Student: The target is a DUF4440 domain-containing protein from Alphaproteobacteria, possibly one domain of it: MSTLEIVTKEIVDLHDFFTQWFNGTVERDQLAPRFLSHLDDNVIFIPPEGHILTGDMLKGGFDSGYGSNTDFRIEIRDVAIRQEIGDLVMATYTEWQIGATQSAHKNARVTSVLMKMTTPVTWLHIQETWLPDSVRDAGSFDF

The starting design is an 82-residue minibinder: MIKKIETKKKGDYFYLDVYVKMKEEAAIGFAFFLSNFGGKPSVRVIKSSSGDKDLYVISAKFKEISEEQFDKFVNNLKRNIK

Where do they meet?

Tutor: The binder's first helix lays I28, F30, F32, F33 and F37 against a target surface that includes F22, L53, M57, S64 and N69. Its second helix covers target S68, with K72 pairing with target D71 and N80 hydrogen-bonding to target R28. Every complex here is a model, and every binding outcome is a prediction drawn from it. Each design is compared with the incumbent, the best so far.

Student: What does K40G do, in a binder loop?

Tutor: Predicted binding is stronger, making this the incumbent. The lysine only grazes target Q102, and glycine has no steady contact, but binder I65 now rests against target T101. A more flexible loop may let its surroundings settle.

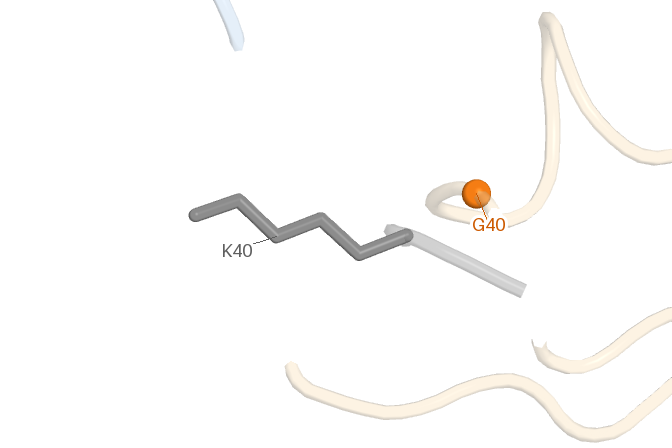
K40G, with the old binder overlaid on the new pose; close-ups show old side chains gray, new ones orange and target residues blue, though none is near enough here. Throughout, dashed lines are the polar contacts of just the one model drawn; the description keeps to bonds found in a majority of the models.

Student: And K63R in a loop, with F73Y in the second helix?

Tutor: The pair is computed to be unfavorable. Arginine merely brushes target S103. Tyrosine keeps the phenylalanine's contact with target S68 but loses T101, and binder F37 loses its backbone hydrogen bond to T101. The added hydroxyl may fit poorly, though neither edit is isolated.

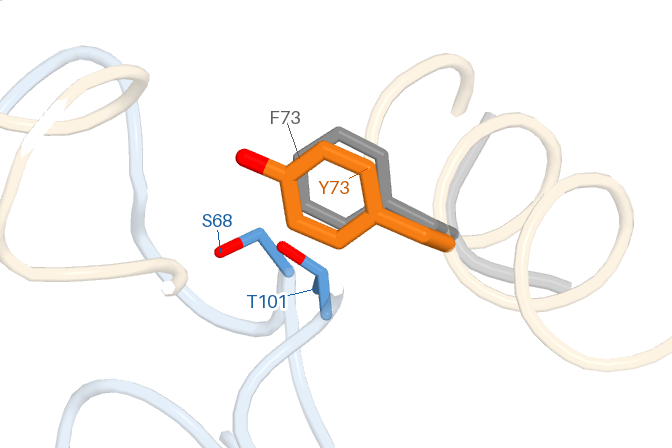
F73Y with target S68 and T101.

Student: What about M22W, in a loop?

Tutor: Predicted binding is much weaker. Methionine only skims target S64, yet with tryptophan the binder has no reliable pose. Perhaps the bulky ring disturbs the binder's own packing.

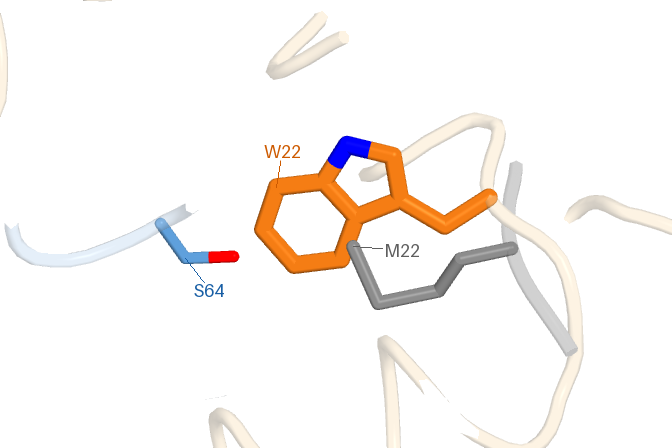
M22W with target S64.

Student: How does K72H fare, in the second helix?

Tutor: It is computed to be strongly unfavorable. Histidine hydrogen-bonds to target T70 but gives up the salt bridge to D71. Binder F37 and I65 also lose contacts with target T101, and F73 with S68. A short, mostly neutral side chain seems a poor substitute for lysine's reach and charge.

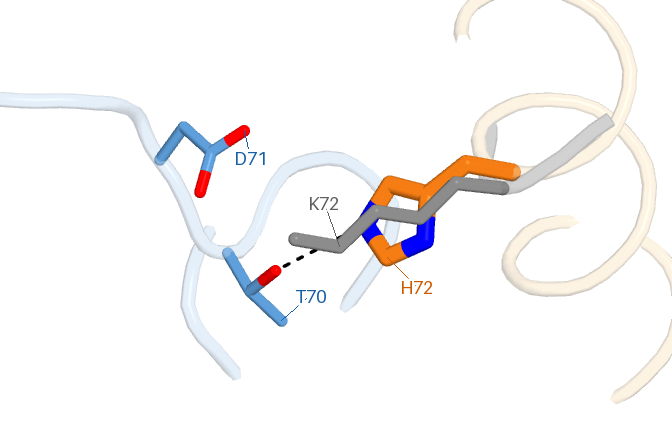
K72H with target T70 and D71.

Student: Suppose the loop edits M22Y and I65E come together?

Tutor: Predicted binding falls sharply, and no pose is dependable. Tyrosine puts another ring at binder position 22, while glutamate puts a charge where isoleucine lies against target T101. Either could be responsible, though the tryptophan result makes the ring a suspect.

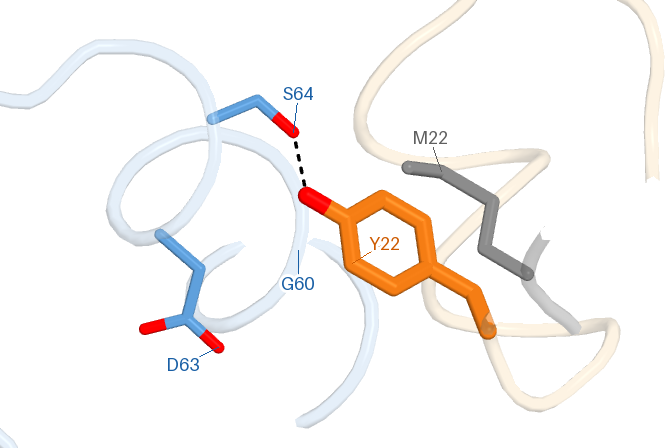
M22Y with target G60, D63 and S64.

Student: What happens with Q69F, in the second helix?

Tutor: Predicted binding is about the same, so the incumbent stays. Glutamine grazes target T101 and A104. Phenylalanine brushes target N69, D71 and the G99 to Q102 stretch, while binder I65 loses its packing against T101. Glancing contacts apparently add little.

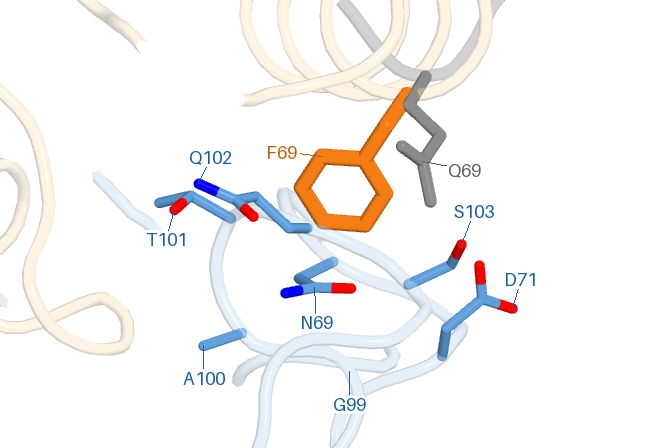
Q69F with target N69, D71 and G99 through S103.

Student: And E25F, in the first helix?

Tutor: It is computed to be roughly neutral and is not kept. The ring retains glutamate's contact with target M57 and adds D56, and binder N36 gains a hydrogen bond to target R109. These additions bring no clear predicted benefit.

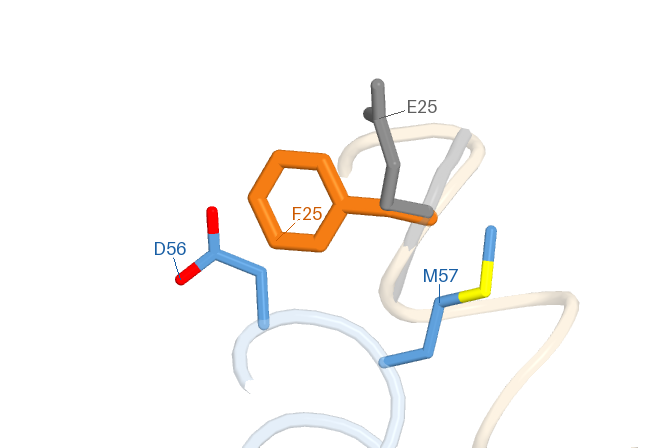
E25F with target D56 and M57.

Student: What about I2D in the first strand, together with E25D?

Tutor: Predicted binding is far weaker, with no trustworthy pose. In the incumbent, I2 lightly touches target S64 and E25 lies against M57. Aspartate is poorly suited to strands, so I2D might unsettle the fold, but this design cannot separate the edits.

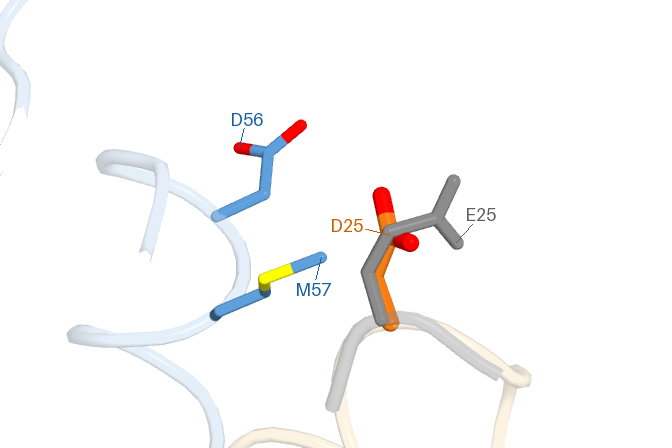
E25D with target D56 and M57.

Student: How does N36Q do, in the first helix?

Tutor: It is computed to be favorable and joins K40G in the incumbent. Asparagine hardly reaches target R109, whereas glutamine, one methylene longer, hydrogen-bonds to target E49. That bond may outweigh the packing lost between binder F37 and target F72, and between binder I65 and target T101.

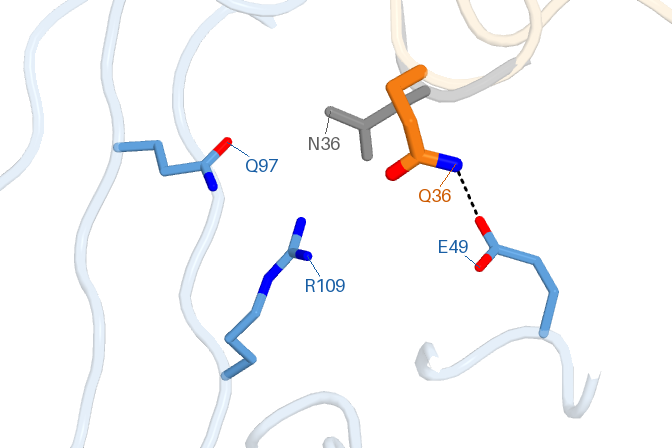
N36Q with target E49, Q97 and R109.

Student: And G39L, in the loop after that helix?

Tutor: Predicted binding is weaker. Glycine lies lightly along target T101, Q102 and S103, while leucine grazes only Q102. The turn may need glycine's small size or backbone freedom.

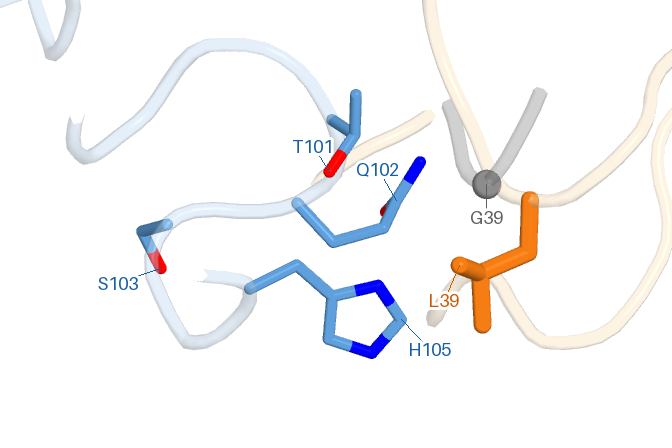
G39L with target T101, Q102, S103 and H105.

Student: What comes of E64D in a loop, with Q69R?

Tutor: Predicted binding is stronger, and both edits carry forward. Arginine replaces a faint contact with target Q102 by a salt bridge to D71. Aspartate brushes target Q102 as well as S103, and binder F37 gains packing against target F22. The charge pair is a plausible explanation, though the edits share the result.

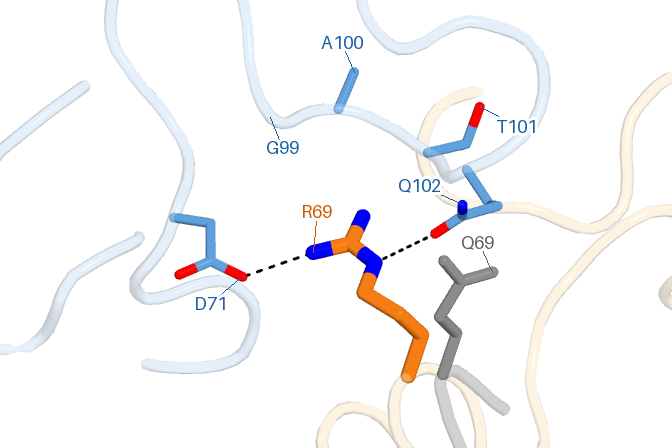
Q69R with target D71 and G99 through Q102.

Student: What does G39L do on this incumbent?

Tutor: Here it is computed to be strongly unfavorable. Glycine has no steady target contact, and leucine just skims Q102. Binder F32 gains target H51, but F37 loses target N69 and I65 loses Q102. This suggests that glycine matters by shaping the loop and positioning its neighbors.

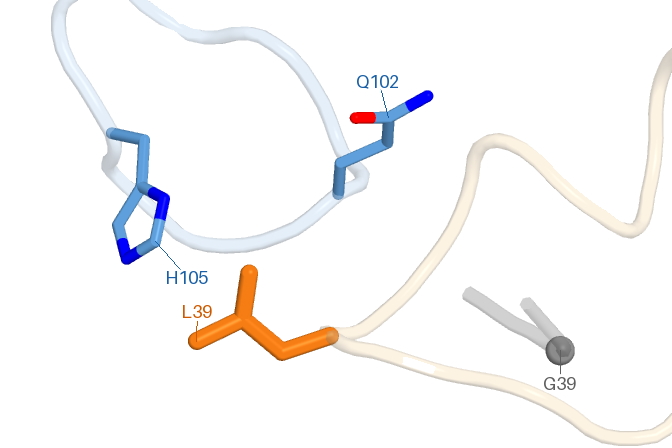
G39L with target Q102 and H105, the old binder overlaid on the new pose.

Student: And F30H, in the first helix?

Tutor: Predicted binding is much weaker. Histidine still lies against target S64 and even adds a hydrogen bond to it, so the contacts don't explain the drop. Burying a more polar ring may cost more than the bond returns.

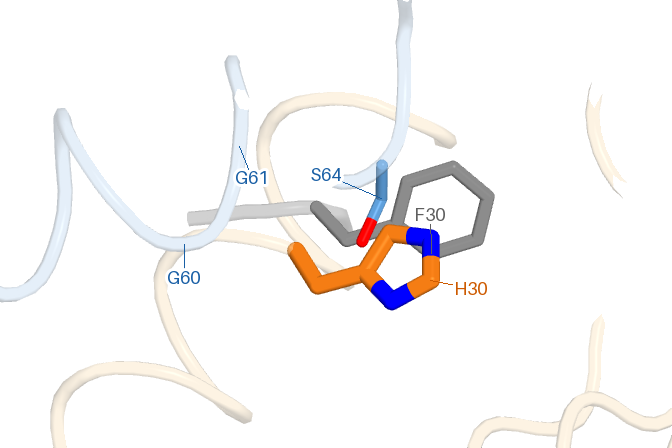
F30H with target G60, G61 and S64.

Student: What about F37M and G38T, where that helix meets the loop?

Tutor: Together they are computed to be unfavorable. Methionine keeps target N69 and A100 but loses the aromatic partners F22 and F72. Threonine trades glycine's light touch on target T101 for a backbone hydrogen bond to Q102. Lost ring packing is a likely cost, but so is replacing the glycine.

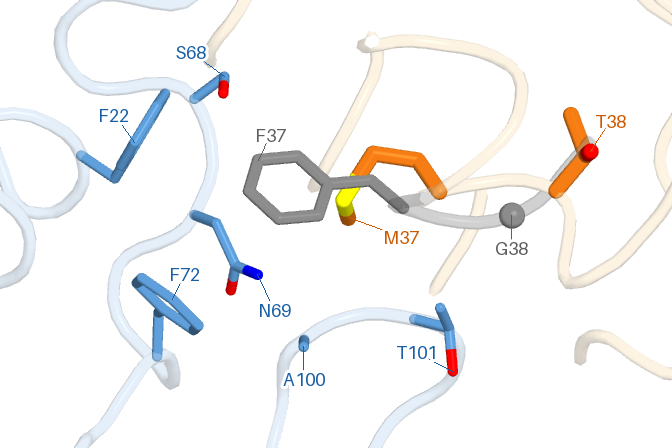
F37M and G38T with target F22, S68, N69, F72, A100 and T101.

Student: How does I2V fare?

Tutor: Predicted binding is weaker. The shorter valine loses isoleucine's slight contact with target S64, and binder I65 comes off target Q102. Valine suits strands, so isoleucine's size may be what matters.

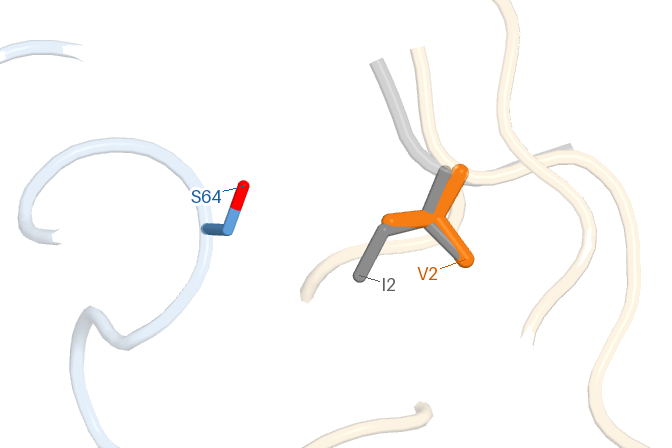
I2V with target S64.

Student: And K4E in the first strand, with E25D?

Tutor: The pair is computed to be favorable and becomes the incumbent. Neither residue at binder position 4 steadily touches the target. D25 keeps target M57 but stops packing against D56, whose like charge remains close. The contacts offer no clear reason for the gain. E25D is tolerated here, which points toward I2D in the earlier pairing, although the backgrounds differ.

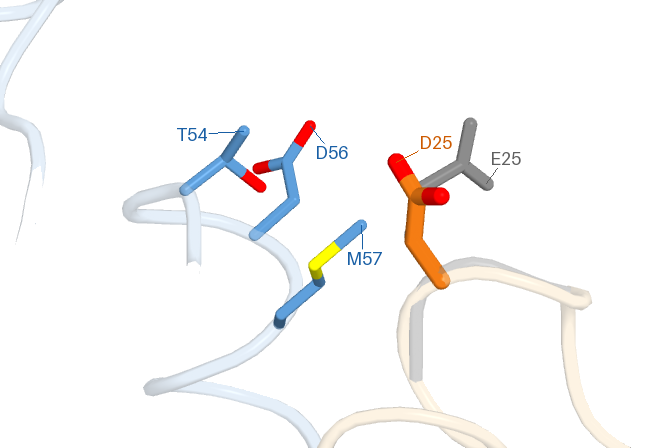
E25D with target T54, D56 and M57.

Student: What about F32K in the first helix, with K63Q?

Tutor: Predicted binding is weaker. Lysine keeps target L53 and touches H51, but leaves F45 and P47. Glutamine retains position 63's backbone hydrogen bond to target Q102. Binder I2 gains packing on target S64 and F37 a backbone bond with Q102, but F37 loses target F22 and N69, and Q36 loses its bond to E49. A charge on that hydrophobic patch is the likelier cause, though it is not isolated.

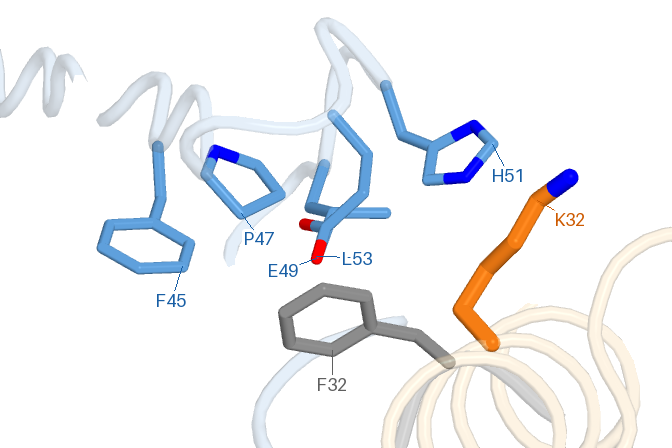
F32K with target F45, P47, E49, H51 and L53.

Student: Which design is best overall?

Tutor: The one carrying K4E, E25D, N36Q, K40G, E64D and Q69R. Its predicted binding is far stronger than the start's, and its interface is modeled with confidence. Its sequence is: MIKEIETKKKGDYFYLDVYVKMKEDAAIGFAFFLSQFGGGPSVRVIKSSSGDKDLYVISAKFKDISEERFDKFVNNLKRNIK

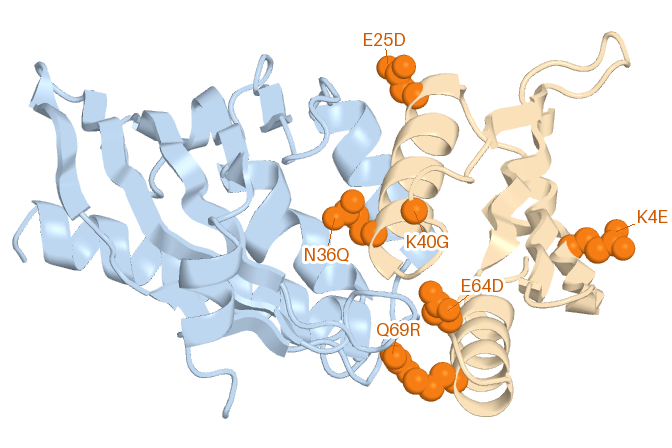
The final complex, target pale blue and binder pale orange, with side chains that differ from the start as orange spheres.

Student: So what does this target want from a binder?

Tutor: The predictions favor a hydrophobic face on the first helix: F30 against target S64, F32 on F45, P47 and L53, and F37 among F22, N69, F72 and A100. Beside it, they favor Q36 reaching target E49, and long positive side chains, R69 and K72, meeting target D71. Binder I28 on target M57, F33 on F22, N76 on S68 and N80 bonding to R28 also form the interface, but no edit tests them.

They also favor glycine at binder positions 39 and 40 and isoleucine at 2, while 25 is more forgiving. They argue against large rings at 22, histidine at 30 or 72 and, less certainly, replacing the phenylalanines at 32, 37 or 73. A new hydrogen bond appears to be a poor trade when it costs a salt bridge or a hydrophobic ring.